Designing an antibody Fv against a DUF5615 domain protein

The surface that this Fv covers, on a DUF5615 domain-containing protein from Planctomycetota, is built around the target's C-terminal strand and the helices and loops beside it. It offers backbone groups for hydrogen bonding and hydrophobic side chains set among charged ones, many of them acidic.

Target sequence: MRTVIRFHLDENMPKAVAEGLRLRGRDVTTTNEVGLLGASDPEQLSFAHKNGRVIVTQDDDLLTLAAEGSEHSGIVFWTAKRAMGQLIKELDALCYELSAKDMLGQIRFL

Starting design: VH: QVQLVQSGAEMKKPGASVKVSCKASGYIFEDHLMHWVRQAPGQGLEWMGWIYPGIGIPNYAQKFQDWVTMTRDTSINTAYMELRLRSDDTAVYYCARAQGRLAFYTIFDWGQGTLVTVSS VL: DIQMTQSPSFLSASVGDRVTITCRASQGVSSFLAWYQQKPGKAPKLLIYAASKLQRGVPSRFGGSGSGTEFTLTISSLQPEDFATYYCQQIFRDPYTFGPGTKVEIK

Co-folded model of the target and the binder:
Amino acid sequence: MRTVIRFHLDENMPKAVAEGLRLRGRDVTTTNEVGLLGASDPEQLSFAHKNGRVIVTQDDDLLTLAAEGSEHSGIVFWTAKRAMGQLIKELDALCYELSAKDMLGQIRFL
Amino acid sequence: QVQLVQSGAEMKKPGASVKVSCKASGYIFEDHLMHWVRQAPGQGLEWMGWIYPGIGIPNYAQKFQDWVTMTRDTSINTAYMELRLRSDDTAVYYCARAQGRLAFYTIFDWGQGTLVTVSS
Amino acid sequence: DIQMTQSPSFLSASVGDRVTITCRASQGVSSFLAWYQQKPGKAPKLLIYAASKLQRGVPSRFGGSGSGTEFTLTISSLQPEDFATYYCQQIFRDPYTFGPGTKVEIK
Repeated sequence: MRTVIRFHLDENMPKAVAEGLRLRGRDVTTTNEVGLLGASDPEQLSFAHKNGRVIVTQDDDLLTLAAEGSEHSGIVFWTAKRAMGQLIKELDALCYELSAKDMLGQIRFL
Repeated sequence: QVQLVQSGAEMKKPGASVKVSCKASGYIFEDHLMHWVRQAPGQGLEWMGWIYPGIGIPNYAQKFQDWVTMTRDTSINTAYMELRLRSDDTAVYYCARAQGRLAFYTIFDWGQGTLVTVSS
Repeated sequence: DIQMTQSPSFLSASVGDRVTITCRASQGVSSFLAWYQQKPGKAPKLLIYAASKLQRGVPSRFGGSGSGTEFTLTISSLQPEDFATYYCQQIFRDPYTFGPGTKVEIK
């Protein structure tokens, strides 16, 4: 059974990214909405993983945690060099091409 | 057009290190993963790792984790692969650029290769 | 690690023949598979990405198919310039492993 990718956006992500994904019918949580403002990077990563969500971030400390062995359900790192609309389109495309299972342990850059 | 121009051939002894350079042009260097791939004489291709030049974060194949260092200098659009050599590390070493798309890390462009010969 | 195999290891065929090369992954890689051509003394060249998409500038006689664990590269009408070694690569999960290669000779 193919499980559709769901996202968690950390506090550094613009609100418009969550809004754009939701307009496309994607399941998204944000740090603010789930009461994780002020939570540590390990807590953010653990929340996303426990809920089977791909975390979208601009914070390279999450990449360091993953390199050190922390489990995750997928990380998308946005450099902000690509336009926000392009990020939204690529995240949406990812859902058509991969399942949530395919994203386990994956790190992707945009 | 995209070009990846690598440093010249090297002859080394076991225990020495080699640092291969790969100068990129024709695209935004910081935006695309750079793979390193090697090929022993008469053998197939072996993936060594990649670096994301935008923030300088490498990802190494476990086999090379303790032996390789991948770096870059964004001021001159150049990636580097440094390897502490063993006698079986004779190979052609390639840098290779991926397209910067979330779903695809496919290698689109390859450098010309750098032969590193290890002899005692 | 995901093991990649290719068959055959070696083939000899005539100009105009249809050639099929098979690549198998030990685990599912979705459509995250590429095919490369390498001629002696040269760097590899991308032919097919995303299992089936033809790279710009690659002749239309090349085609790719498959998903999951089994993939094929087809050359519909072999030409003299197609003498090369062909590699598949999975780009699904690190290490991003290559198949061992298929060497194609023209009779």

Binder residues carry the label VH or VL, and unlabelled residues belong to the target. Numbering runs sequentially along each chain. All structures and binding effects here come from computation, not from measurement.

At the start, VH Trp50 and VH Tyr52 rest against Phe109 of the terminal strand, while CDR-H3 and CDR-L3 form hydrogen bonds along it. Each round mutates the current lead, meaning the best design so far.

Round 1. VH A103I and VL D94T together score above the starting design and are carried forward. In CDR-H3, VH Ala103 has a backbone hydrogen bond to Arg108, whereas the isoleucine lies against Glu97 on a helix. In CDR-L3, VL Asp94 has no stable contact, but the threonine's backbone bonds to Gln106. Added nonpolar surface and one less negative charge may both suit this site. The pose also shifts, and neither mutation can be credited alone.

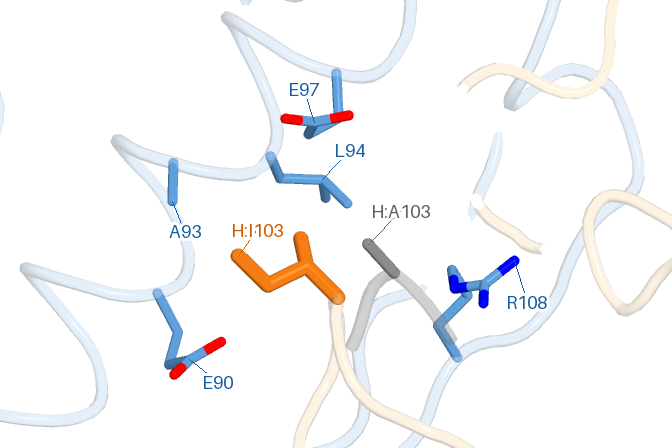
VH A103I is shown with the old side chain in gray, the new one in orange, and target residues including Glu97 and Arg108 in blue. Each close-up shows one of several predicted models, with close polar atoms joined by dashes; the discussion ignores those that don't recur across predictions.

Round 2. With VH G100R, predicted affinity increases, and the mutation joins the current lead. The CDR-H3 glycine only grazes Arg82, and the arginine puts a second positive charge near it, which does not explain a gain. Elsewhere, VH Tyr105 settles against Phe109, a possible benefit, while VL Ile91 loses a backbone hydrogen bond to Arg108.

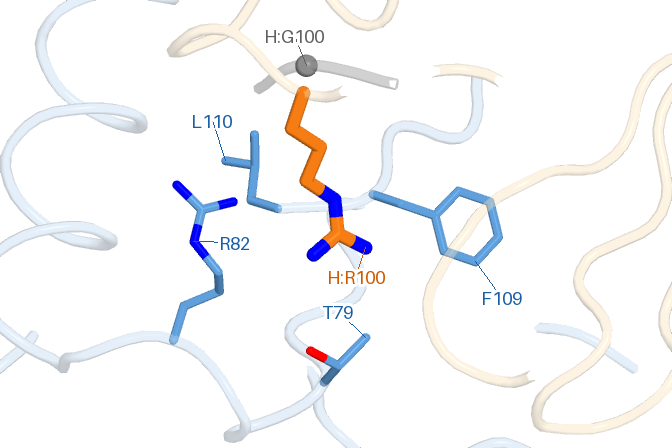
VH G100R is shown with Thr79, Arg82, Phe109 and Leu110.

Round 3. VH Y52V scores far below the current lead. The CDR-H2 tyrosine touches both Phe77 and Phe109, but valine reaches only Phe109. The salt bridge from VH Asp31 to Lys81 and the contact of VH Trp50 with Ile107 also disappear, despite some new packing elsewhere. A large ring seems suited to spanning the two phenylalanines.

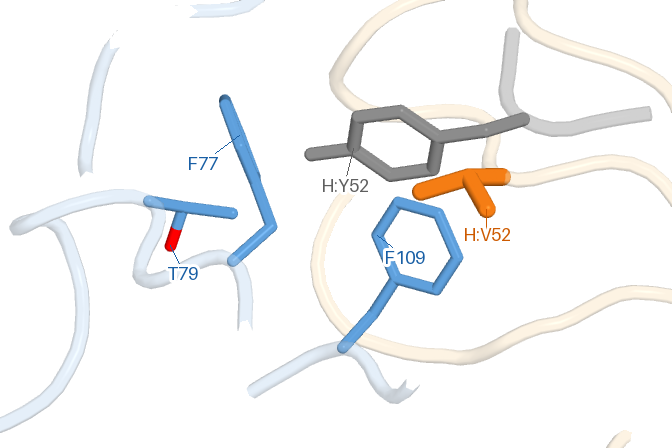
VH Y52V appears beside Phe77, Thr79 and Phe109.

Round 4. For VL R93F, the predicted effect is strongly negative. The CDR-L3 arginine hydrogen-bonds to the backbone of Lys101, Asp102 and Leu104 and lies against Gln106. The mutant cannot be placed reliably on the target, so its contacts are unknown. A phenyl ring cannot donate those bonds, which is a plausible cause.

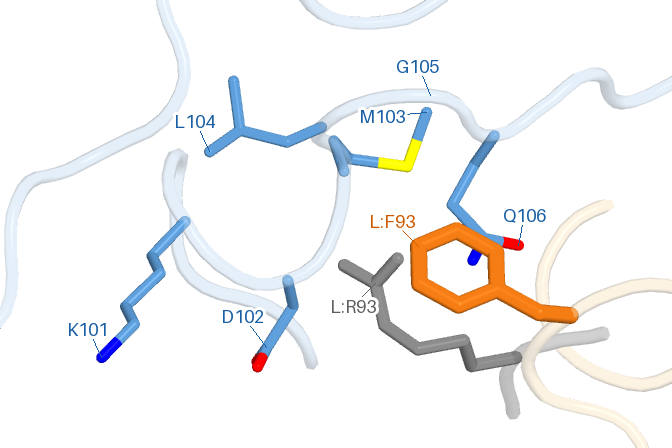
VL R93F is drawn with the target stretch from Lys101 to Gln106.

Round 5. The pair VH Y52L and VL T94L is predicted to be very harmful. In the current lead, the tyrosine contacts Phe77 and Phe109, and the threonine's backbone bonds to Gln106. No dependable model of the mutant complex emerges. Loss of the aromatic ring would fit round 3, but either mutation could be responsible.

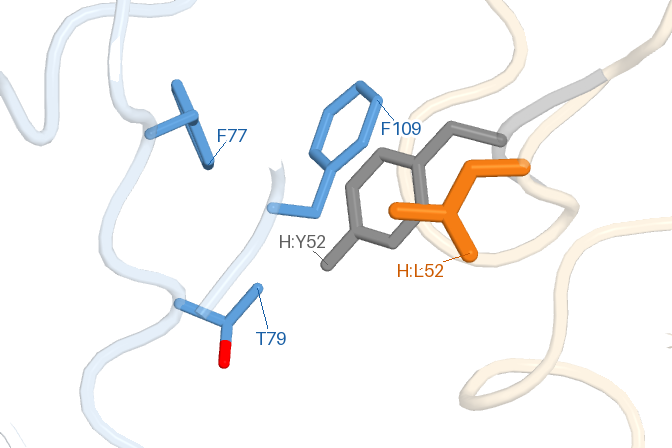
VH Y52L is shown near Phe77, Thr79 and Phe109.

Round 6. Combining VH D31E with VH I103M sharply decreases predicted affinity. In CDR-H1, glutamate still touches Lys81 but lacks the aspartate's salt bridge. Methionine keeps the isoleucine's contacts with Ala93, Leu94 and Glu97 but loses Glu90. Even conservative mutations alter reach and shape, although their separate costs are unknown here.

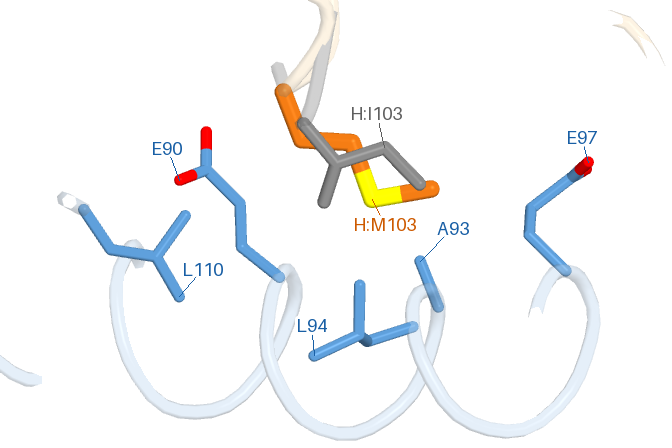
VH I103M appears with Glu90, Ala93, Leu94, Glu97 and Leu110.

Round 7. VH L102G scores far above the current lead and is kept. This CDR-H3 leucine is well packed in the starting design, but by now it only brushes Gln86 and Glu90. Glycine likewise makes only glancing contacts, with Arg82, Glu90 and Leu110. Meanwhile VH Tyr105 gains a hydrogen bond to the Phe109 backbone, and VL Arg93 packs against Asp102. Removing an underused side chain may let the loop settle more comfortably.

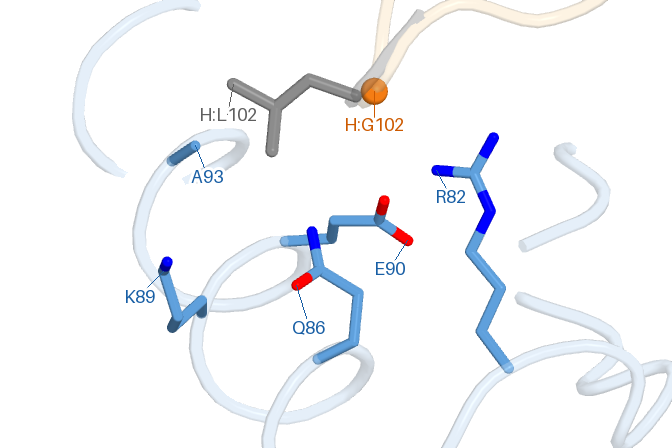
VH L102G is shown among Arg82, Gln86, Lys89, Glu90 and Ala93.

Round 8. The variant with VH G102H and VL F32V is far inferior by the score. Histidine finds no lasting contact where glycine sits lightly on the target, and valine in CDR-L1 gives up the phenylalanine's packing against Glu97 and Leu98. The pose moves, and VH Ile103 loses Glu90 and Ala93. Added bulk in one loop, lost bulk in the other, or both may be to blame.

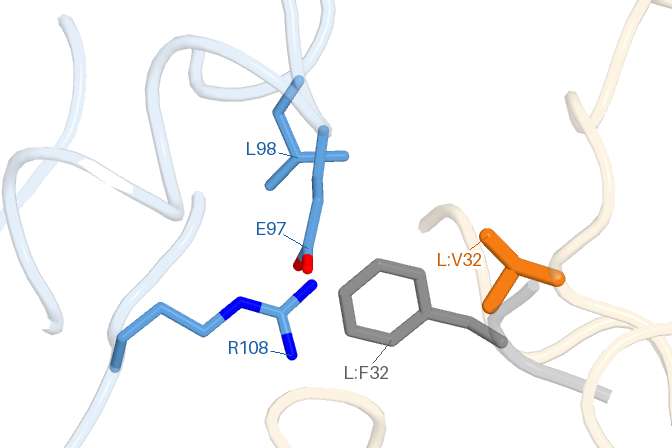
VL F32V is drawn with Glu97, Leu98 and Arg108.

Round 9. VH R101S is predicted to be harmless but brings no clear gain, so the current lead stays. Although this CDR-H3 arginine pairs with Glu90 in the starting design, it has no stable partner by this round, and neither does serine. That probably explains the tolerance.

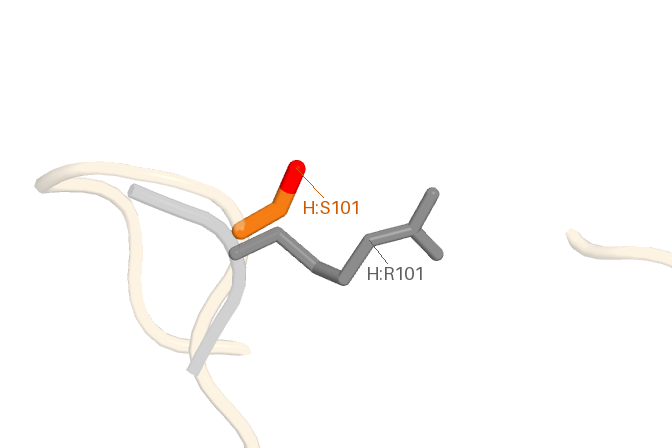
VH R101S is shown with no target residue near enough to draw.

Round 10. The predicted effect of VH G102R is strongly negative. Like glycine, arginine only skims Glu90 and Leu110, and it brushes Ala93 in place of Arg82. No salt bridge forms. Taken with the leucine and histidine variants, this suggests that the loop needs glycine's small size or backbone freedom.

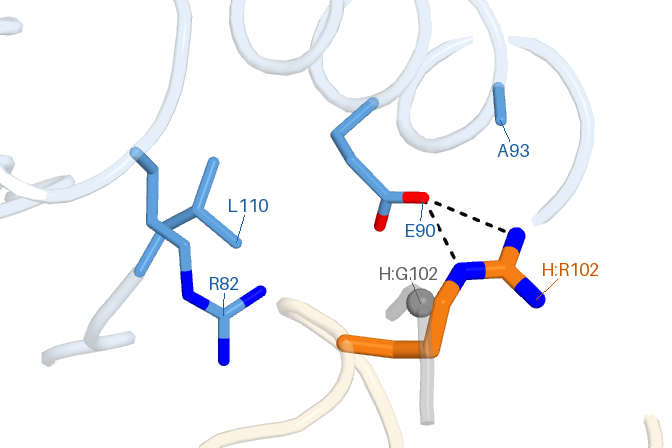
VH G102R appears with Arg82, Glu90, Ala93 and Leu110.

Round 11. VH Y105L scores below the current lead. The CDR-H3 tyrosine hydrogen-bonds to the Phe109 backbone, while leucine holds no steady contact, and VL Arg93 also loses its packing against Asp102. Leucine is shorter and has no hydroxyl, so it probably cannot engage the strand in the same way.

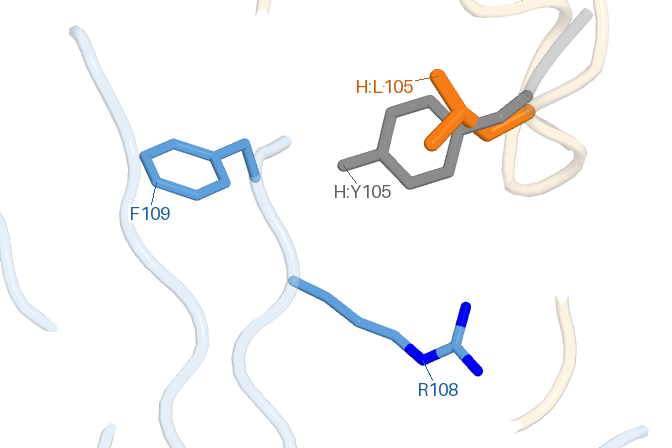
VH Y105L is shown beside Arg108 and Phe109.

Round 12. With VL S30D, predicted affinity decreases steeply. The CDR-L1 serine hydrogen-bonds to Glu97, and aspartate replaces that bond with a negative charge close to the same glutamate. Repulsion between the carboxylates is the likely cost.

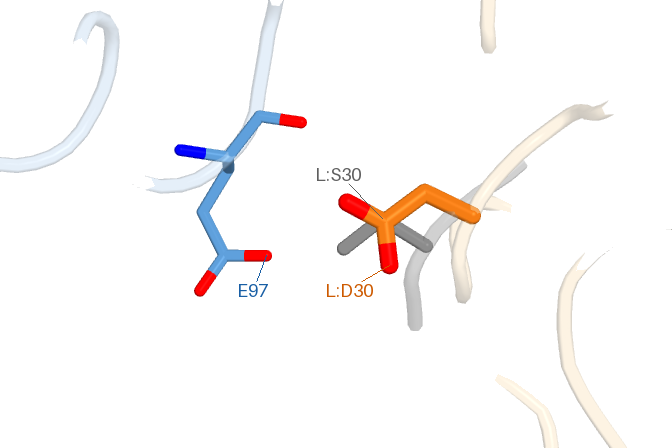
VL S30D is drawn with Glu97.

Round 13. Together, VL I91T and VL F92V are predicted to be helpful, and both enter the current lead. Threonine, like the isoleucine before it, hardly meets Arg108. Valine keeps the phenylalanine's contact with Asp102 and its backbone bond to Arg108 but no longer reaches Leu98. VL Ser30 gains a bond to the Glu97 backbone, while other contacts go, including the bond from VH Tyr105 to Phe109. This mixed exchange does not clearly explain the gain or assign it to either mutation.

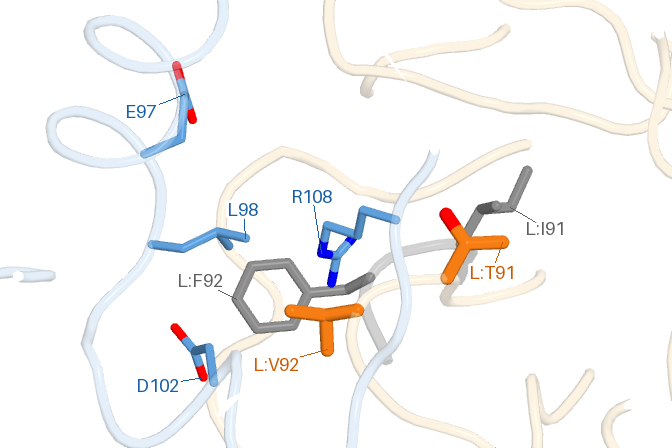
VL I91T and VL F92V appear with Glu97, Leu98, Asp102 and Arg108.

Round 14. By the score, VH I103H is far inferior to the current lead. Histidine retains the contacts with Ala93, Leu94 and Glu97 but trades the isoleucine's packing against Glu90 for a backbone hydrogen bond. A polar ring probably fits this helix face less well, since even the glutamates offer nonpolar carbon stems to pack against.

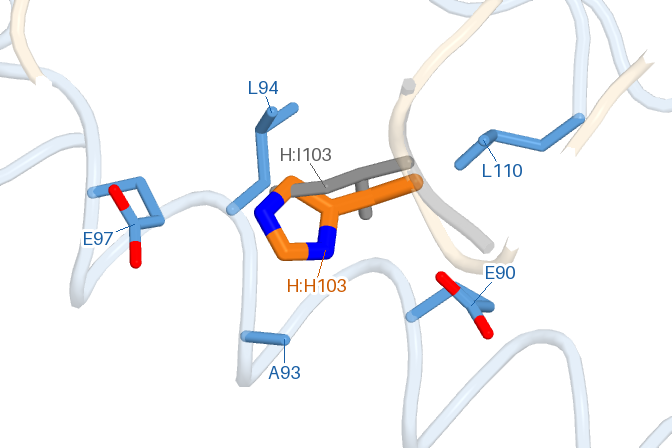
VH I103H is shown with Glu90, Ala93, Leu94, Glu97 and Leu110.

Round 15. VH I103F has a negative predicted effect, though a smaller one than histidine has. Phenylalanine also touches Ala93, Leu94 and Glu97 and loses Glu90. Hydrophobicity alone therefore seems insufficient, and the branched shape of isoleucine may matter.

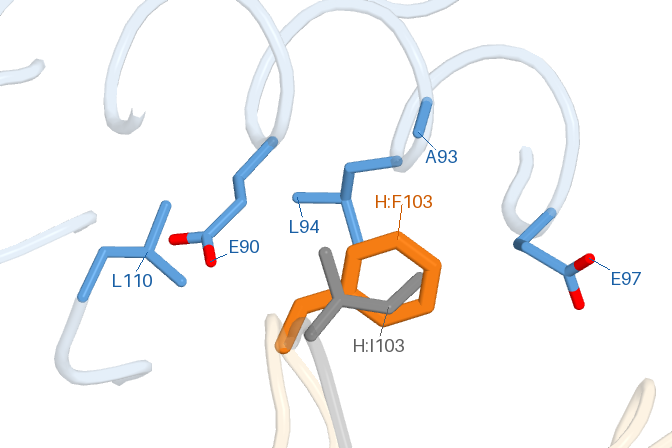
VH I103F is drawn among Glu90, Ala93, Leu94, Glu97 and Leu110.

Round 16. VH I55F scores about level with the current lead and is not adopted. The ring keeps this CDR-H2 position's contacts with Asp60 and Phe77 and adds Leu63, but VH Ile57 loses Thr64. The gain and loss may cancel.

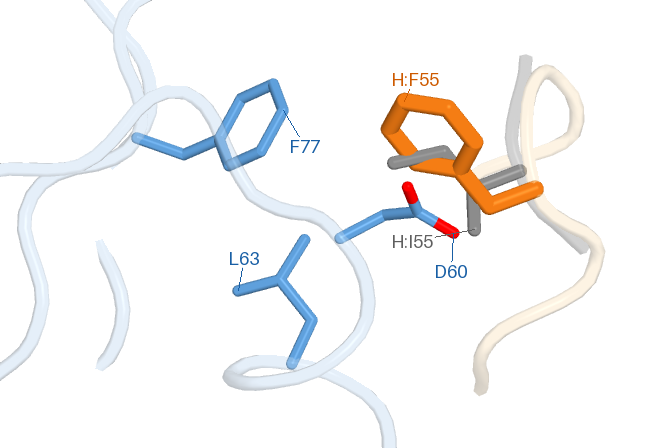
VH I55F appears beside Asp60, Leu63 and Phe77.

The best design is the one from round 13, carrying VH G100R, L102G and A103I with VL I91T, F92V and D94T. It scores far above the start, and its interface is modelled with confidence.

Final design: VH: QVQLVQSGAEMKKPGASVKVSCKASGYIFEDHLMHWVRQAPGQGLEWMGWIYPGIGIPNYAQKFQDWVTMTRDTSINTAYMELRLRSDDTAVYYCARAQRRGIFYTIFDWGQGTLVTVSS VL: DIQMTQSPSFLSASVGDRVTITCRASQGVSSFLAWYQQKPGKAPKLLIYAASKLQRGVPSRFGGSGSGTEFTLTISSLQPEDFATYYCQQTVRTPYTFGPGTKVEIK

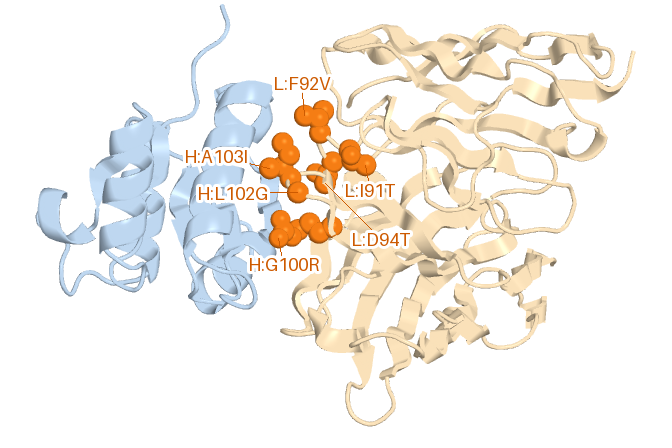
The whole final complex shows the target in pale blue, the binder in pale orange, and side chains that differ from the start as orange spheres.

Against this target, the predictions favor a binder that covers the terminal strand with both packing and hydrogen bonds. VH Trp50, VH Tyr52 and VH Tyr105 gather around Phe109, and tyrosine is preferred to the aliphatic replacements tried at the latter two positions. CDR-L3 supplies polar contacts: VL Arg93 engages the Lys101 backbone and Asp102, while the backbones of VL Val92 and VL Thr94 bond to Arg108 and Gln106.

On the helix side, the predictions favor branched, nonpolar VH Ile103 next to flexible VH Gly102, with neutral VL Ser30 bonding to Glu97 and VL Phe32 covering Leu98. Arginine is favored at VH 100, where in the final model it forms a salt bridge with Glu90 despite lying near Arg82. VH 55 and VH 101 tolerate the replacements tried. The changes predicted to be worth avoiding are bulk at VH 102, rings at VH 103, a negative charge at VL 30, and loss of VH Tyr52, VH Tyr105 or VL Arg93.